User: The target is a SLAP domain-containing protein from Alkalibacillus, possibly just one domain of it, and the binder is a 63-residue minibinder.

Target sequence: MQRLMFEPKWDKTIADQDRKWIKAQFNQLIFADDSSIQFTILKHAYNHRNHLLVTVLIHNLSDQPVRLDSTIIDWANQATGTFTVPIDIQAKHSMPWTFIFTDYKTPIDEDDELVIRGWCKKS

Starting design: QVYFDGENIFLELESSLILSFLVQYFNLSDENIDYIKKNGKISKKDFKSEEDVKEFIDLAKKQ

Modelled complex:
Amino acid sequence: MQRLMFEPKWDKTIADQDRKWIKAQFNQLIFADDSSIQFTILKHAYNHRNHLLVTVLIHNLSDQPVRLDSTIIDWANQATGTFTVPIDIQAKHSMPWTFIFTDYKTPIDEDDELVIRGWCKKS
Amino acid sequence: QVYFDGENIFLELESSLILSFLVQYFNLSDENIDYIKKNGKISKKDFKSEEDVKEFIDLAKKQ
Repeated sequence: MQRLMFEPKWDKTIADQDRKWIKAQFNQLIFADDSSIQFTILKHAYNHRNHLLVTVLIHNLSDQPVRLDSTIIDWANQATGTFTVPIDIQAKHSMPWTFIFTDYKTPIDEDDELVIRGWCKKS
Repeated sequence: QVYFDGENIFLELESSLILSFLVQYFNLSDENIDYIKKNGKISKKDFKSEEDVKEFIDLAKKQ
């Protein structure tokens, strides 16, 4: 059964209202039994320098802990970044995380779907 | 709102998600986190450079 977890510093900083909101988003999800890593986009925003911040749930759907180390993540062919998540995501756990994309073609401004393709670089 | 007086960055953030991201991105210590939660601010002295202070402020402000 998939469970929600928080990275320790996130856990220390997240307010009850936002924790409940994230839990509600997580509880609405149905997982297919066919992938080890999936992403659900919770929200996105731009800072005043037009950097793109994307908050996701990272789903480890496997029976093994997973660590994203120097992982290339693309957003709908518009943005790409290389990211490291500093802890293991436990087996059958989902964890919120925010990625920032500074190198992208245009701001997302309408109904464009965010499609994140996970890519694990050999660690 | 985010305000910098030349020494301290004052943080009145609309969402704790922004704080969680800043802590994540700058790898702030537990002491930094506790201080921010108690006082609503962080000193520029806790950063390695003025560039990091500027980046922190930029990331804390929403579009």

How does the binder sit?

Advisor: Its first helix and the preceding loop lie across target Trp10, Thr13, Asp18, Trp97 and Ile100. The second helix meets target Lys12, and the third reaches target His48 and Arg49. All structures here, and every gain, loss or neutral effect, are computed rather than measured.

User: What does the mutation S16I do?

Advisor: Binder Ser16, just before the first helix, rests against target Ile14 and Ala15 and hydrogen-bonds to Asp18 and the Ala15 backbone. The mutation is predicted to weaken binding greatly, and no reliable bound structure emerges. Isoleucine has no hydroxyl, so it probably cannot sustain that polar network.

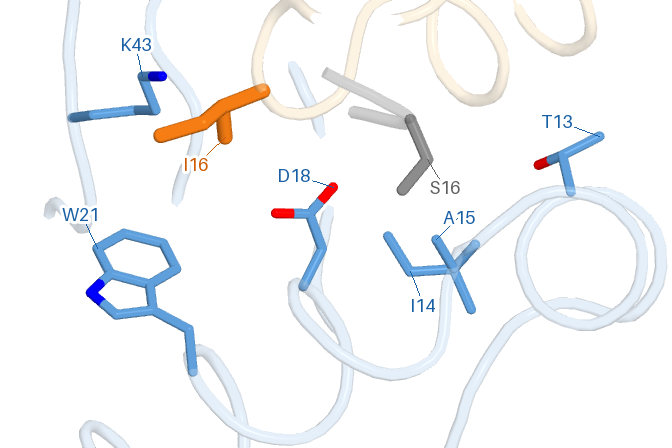
S16I laid onto the parent's pose, with the old side chain gray, the new one orange, and target residues including Ala15 and Asp18 blue. Here and below, any dashes link polar atoms that lie close in one sampled model; only those that persist from model to model count as bonds in the text.

User: What about Q24P?

Advisor: Gln24, in the binder's first helix, touches target Trp97 and hydrogen-bonds to Trp10 and the Thr98 backbone. Predicted affinity is higher with proline. Its ring lies against target Glu7, Lys9 and Trp97, suggesting that a compact fit can outweigh those hydrogen bonds, though neighboring contacts shift too. Q24P enters the parent sequence, the best design so far, on which each step builds.

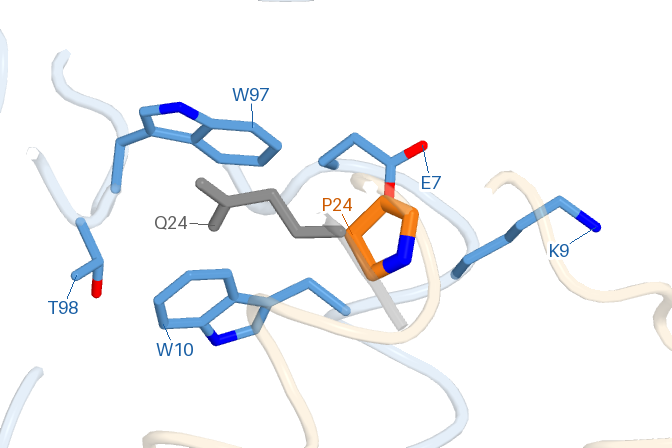
Q24P beside target Glu7, Lys9, Trp10, Trp97 and Thr98.

User: And L28N?

Advisor: Binder Leu28, in the loop after the first helix, hydrogen-bonds through its backbone to target Lys9. Asparagine is predicted to weaken binding sharply, leaving the binder's placement uncertain. It could make the same backbone bond, so the leucine side chain may matter for holding the loop's shape.

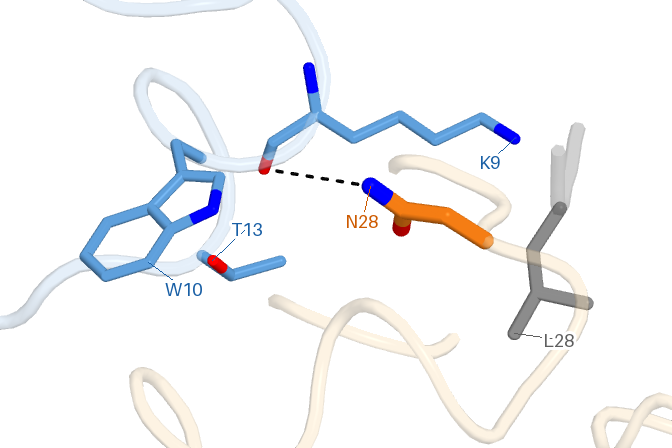
L28N near target Lys9, Trp10 and Thr13.

User: How do S16Y, L17F and D30E fare together?

Advisor: Binder Ser16 bonds to target Ala15 and Asp18, first-helix Leu17 touches target Asp18 and Ile22, and second-helix Asp30 forms salt bridges with target Lys9 and Lys12. Predicted affinity is far lower, with no dependable pose. Two aromatic rings may crowd the site, but this step isolates no single cause.

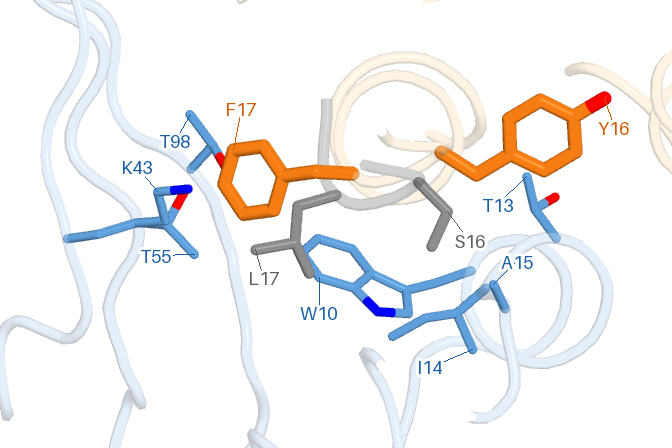
S16Y and L17F overlaid on the parent's pose, near target Trp10, Ile14, Ala15 and Lys43.

User: What happens with I18V, F21G and D58G?

Advisor: In the binder's first helix, Ile18 touches target Leu53, and Phe21 lies against target Trp10, Trp97, Thr98 and Ile100. Third-helix Asp58 pairs with target Arg49 and makes backbone bonds to Asn47 and His48. The combination is predicted to strengthen binding and becomes the parent sequence.

Val18 has no lasting contact, Gly21 only grazes the target, and Gly58 keeps just the bond to target Asn47. However, binder Leu17 and Ser20 gain contacts with target Trp10, and binder Tyr25 meets target Ile100. Less bulk may let the helix settle better, though the mutations' shares cannot be separated.

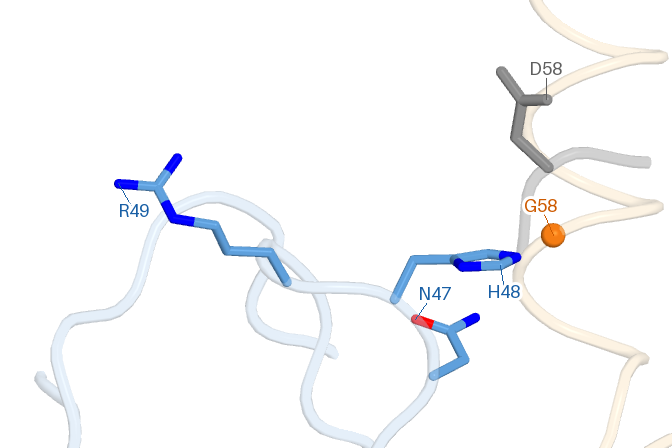
D58G beside target Asn47, His48 and Arg49.

User: What does L19I change?

Advisor: Leu19, in the binder's first helix, leans on target Thr13. With isoleucine, predicted affinity is much lower. The new residue hardly reaches that threonine, and binder Leu17 loses target Trp21. Branching next to the backbone probably fits this position poorly.

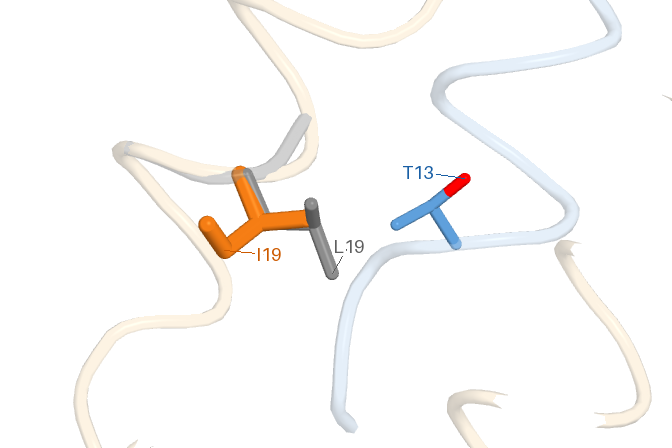
L19I next to target Thr13.

User: And S16D with I33A and G58E?

Advisor: Binder Ser16 bonds to target Ala15 and Asp18, second-helix Ile33 covers target Lys9, Lys12 and Thr13, and Gly58 bonds to target Asn47. This step is predicted to weaken binding severely, and the complex cannot be modelled with confidence. Repulsion between the new aspartate and target Asp18 is one possible cause, and lost packing at binder position 33 is another.

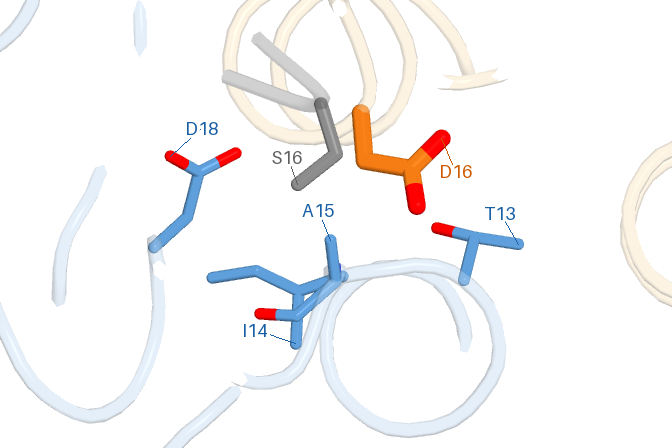
S16D near target Thr13, Ile14, Ala15 and Asp18.

User: What about S16T, E55I and Q63A?

Advisor: Binder Ser16 holds the same network, third-helix Glu55 brushes target His51 and Thr102, and terminal Gln63 contacts target Tyr46 and Asn47. Predicted affinity is higher, so all three mutations carry forward.

Thr16 preserves the serine's hydrogen bonds, Ile55 rests on target His51, and Ala63 has no persistent partner. Binder Leu17 also gains target Thr55, and Val18 gains target Lys43. Keeping the hydroxyl while adding nonpolar surface plausibly helps, but the gain belongs to the group.

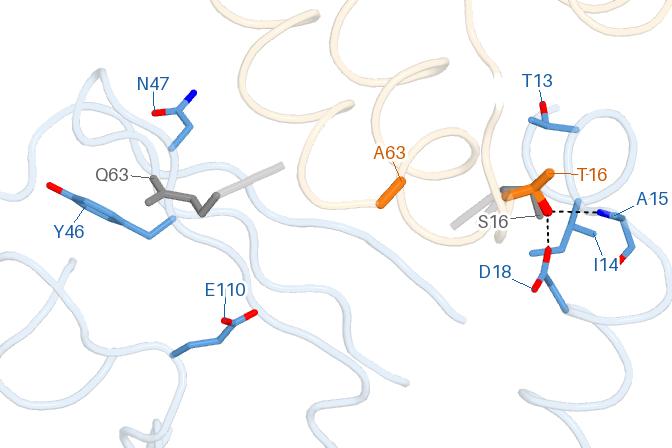
S16T and Q63A with target Ala15, Asp18, Tyr46 and Asn47.

User: How does I33M do?

Advisor: Binder Ile33 sits against target Lys9, Lys12 and Thr13. Methionine is predicted to weaken binding substantially. It keeps both lysines but loses the threonine, so a flexible chain probably fills this spot less well than a branched one.

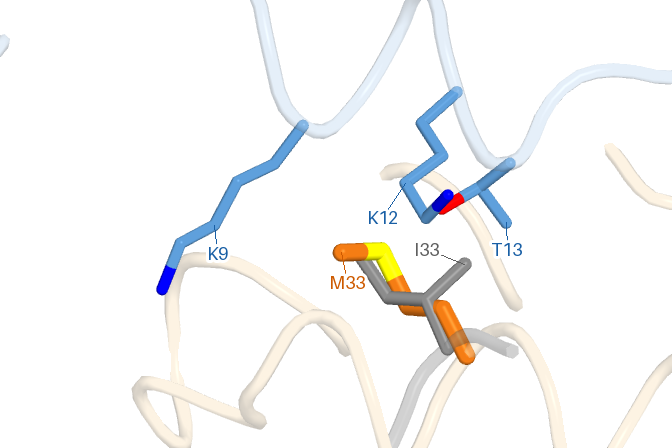
I33M beside target Lys9, Lys12 and Thr13.

User: And L17I, S20V and I33Y together?

Advisor: Binder Leu17 nestles among target Trp10, Trp21, Ile22, Lys43 and Thr55. Ser20 touches target Trp10 and Thr13, and Ile33 covers target Lys9, Lys12 and Thr13. Predicted affinity is far lower, and no trustworthy pose remains. Reshaping three closely fitted side chains may spoil the match, but their separate effects are unknown.

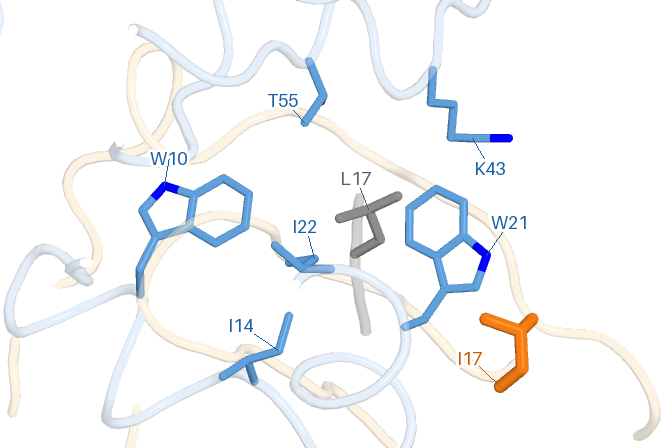
L17I placed on the parent's pose among target Trp10, Trp21, Ile22, Lys43 and Thr55.

User: What does K54W do?

Advisor: Lys54, in the binder's third helix, only skims target Arg49. Predicted affinity is essentially unchanged, and the parent sequence keeps lysine. Tryptophan finds no stable contact, which suggests this position contributes little to the interface.

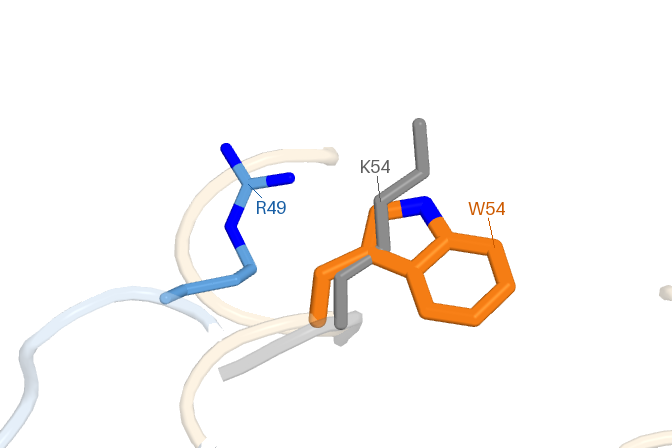
K54W near target Arg49.

User: What about E14M, V23T and D34G?

Advisor: In the binder, loop residue Glu14 has no regular target partner, first-helix Val23 touches target Lys9, and second-helix Asp34 forms a salt bridge with target Lys12. The set is predicted to weaken binding greatly, with no convincing bound arrangement. Glycine removes a charge and may loosen the helix, though either other mutation could contribute.

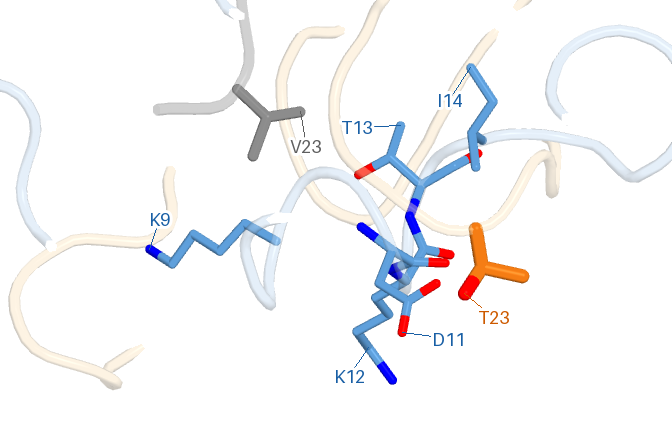
V23T superimposed on the parent's pose, near target Lys9, Lys12 and Thr13.

User: And S20M?

Advisor: Binder Ser20, in the first helix, lies against target Trp10 and Thr13, with a backbone hydrogen bond to the tryptophan. Much lower affinity is predicted. Methionine reaches target Ile14 but loses that bond, while binder Leu17 parts from target Trp10, Lys43 and Thr55. The longer side chain probably wedges the helix out of position.

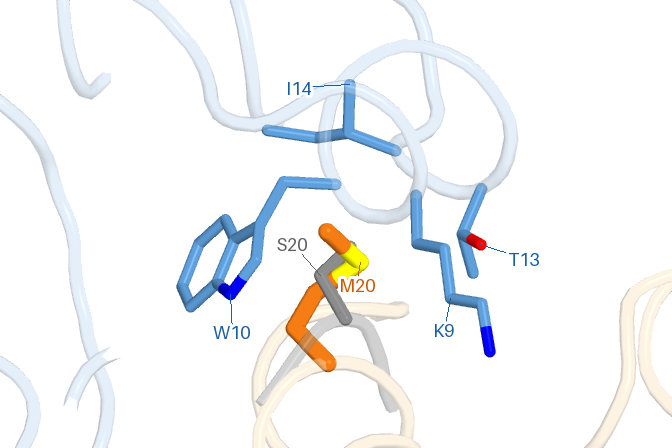
S20M beside target Trp10, Thr13 and Ile14.

User: How do T16R, E51Q and I55S fare?

Advisor: Binder Thr16 bonds to target Ala15 and Asp18. In the third helix, Glu51 makes no sustained contact and Ile55 touches target His51. Together the mutations are predicted to weaken binding sharply. Arg16 touches target Ala15 without the hydrogen bonds, and neither Gln51 nor Ser55 engages the target. The lost polar network is a likely cause, perhaps alongside the lost packing.

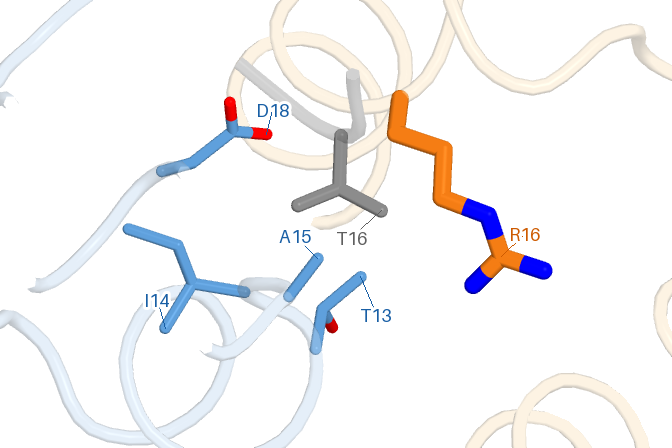
T16R with target Thr13, Ile14, Ala15 and Asp18.

User: What happens with P24V?

Advisor: Binder Pro24 rests on target Trp97. Valine leaves predicted affinity far lower. It still touches that tryptophan, but binder Ser20 loses its backbone bond to target Trp10. Proline's advantage over both glutamine and valine may therefore lie in the backbone shape it imposes.

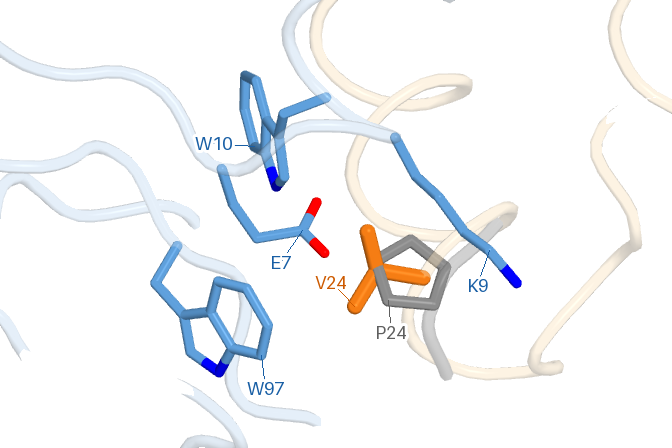
P24V near target Glu7, Lys9, Trp10 and Trp97.

User: And S20D, L28A and G58A?

Advisor: Binder Ser20 fits against target Trp10 and Thr13, Leu28 bonds to target Lys9, and Gly58 just brushes target Asn47. This step is predicted to weaken binding severely and gives no reliable pose. Burying a charge at binder position 20 could be costly, as could trimming the loop leucine, but neither is tested alone.

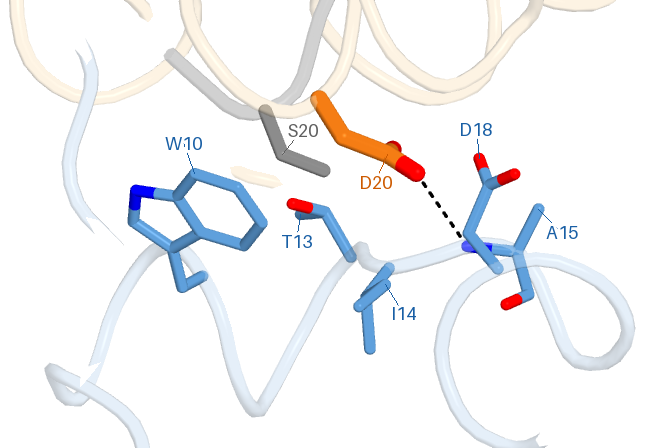
S20D with target Trp10, Thr13, Ile14 and Asp18.

User: What does G21A do?

Advisor: Binder Gly21 makes only glancing contact with target Trp10 and Thr98. Predicted affinity is much lower with alanine. Its methyl meets target Thr98, while binder Leu17 loses target Lys43 and Thr55, and Val18 also loses that lysine. Even this small addition seems to shift the helix.

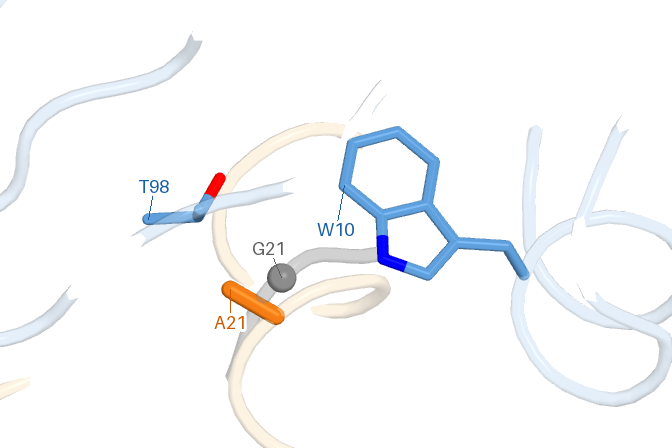
G21A beside target Trp10 and Thr98.

User: What about G21Y, P24V and D34E?

Advisor: Binder Gly21 grazes target Trp10 and Thr98, Pro24 touches target Trp97, and Asp34 pairs with target Lys12. The trio is predicted to weaken binding greatly. Tyr21 contacts target Thr98 and Ile100, and Val24 keeps target Trp97, but Glu34 loses the salt bridge. Binder Leu17, Val18 and Ser20 also shed contacts, suggesting a displaced helix. P24V alone already carries a large predicted cost, so the others' shares are unclear.

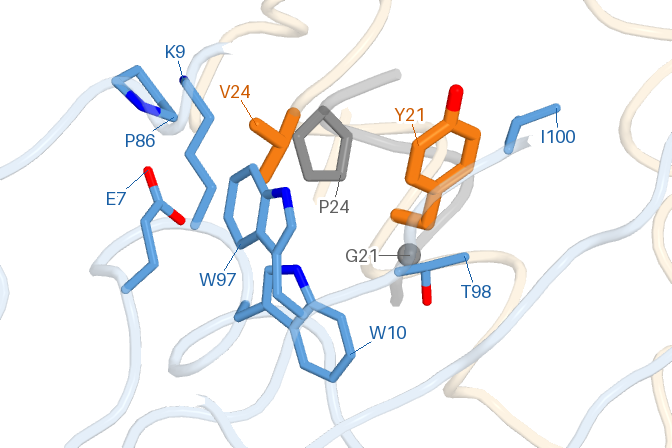
P24V and G21Y near target Trp10, Trp97, Thr98 and Ile100.

User: Which design comes out best overall?

Advisor: The one carrying S16T, I18V, F21G, Q24P, E55I, D58G and Q63A. Its predicted affinity is far higher than the starting design's, and its interface is modelled with confidence.

Final design: QVYFDGENIFLELESTLVLSGLVPYFNLSDENIDYIKKNGKISKKDFKSEEDVKIFIGLAKKA

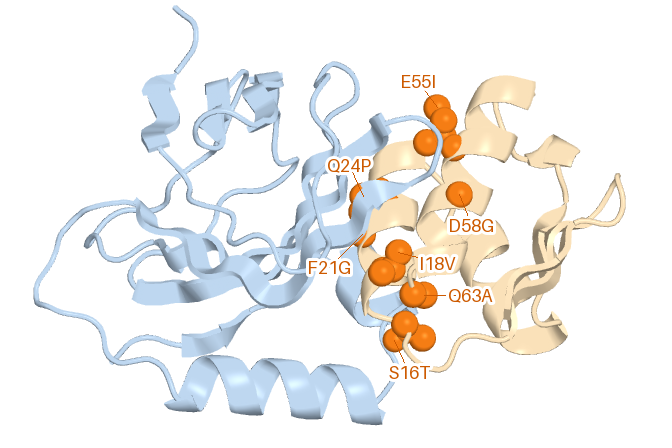
The whole final complex, with the target pale blue, the binder pale orange, and side chains that differ from the start as orange spheres.

User: What does this target want from a binder?

Advisor: The predictions favor a small hydroxyl side chain, serine or threonine, at binder position 16, bonding to target Ala15 and Asp18. In the first helix, they favor Leu17 among target Trp10, Trp21 and Ile22, and Leu19 on target Thr13. A small Ser20 and a bare Gly21 appear to leave room for the helix to sit close, with Pro24 against target Trp97.

Beyond that helix, the favored binder keeps Leu28 in the loop and a branched Ile33 over target Lys9, Lys12 and Thr13. It also pairs Asp34 with target Lys12 and Ile55 with target His51, although those positions change only in combinations.

The predictions argue against losing the hydroxyl at binder position 16, adding bulk at 20 or 21, or replacing the proline. They also discourage treating similar hydrophobic residues as interchangeable at 19 and 33, where exact shape seems to matter.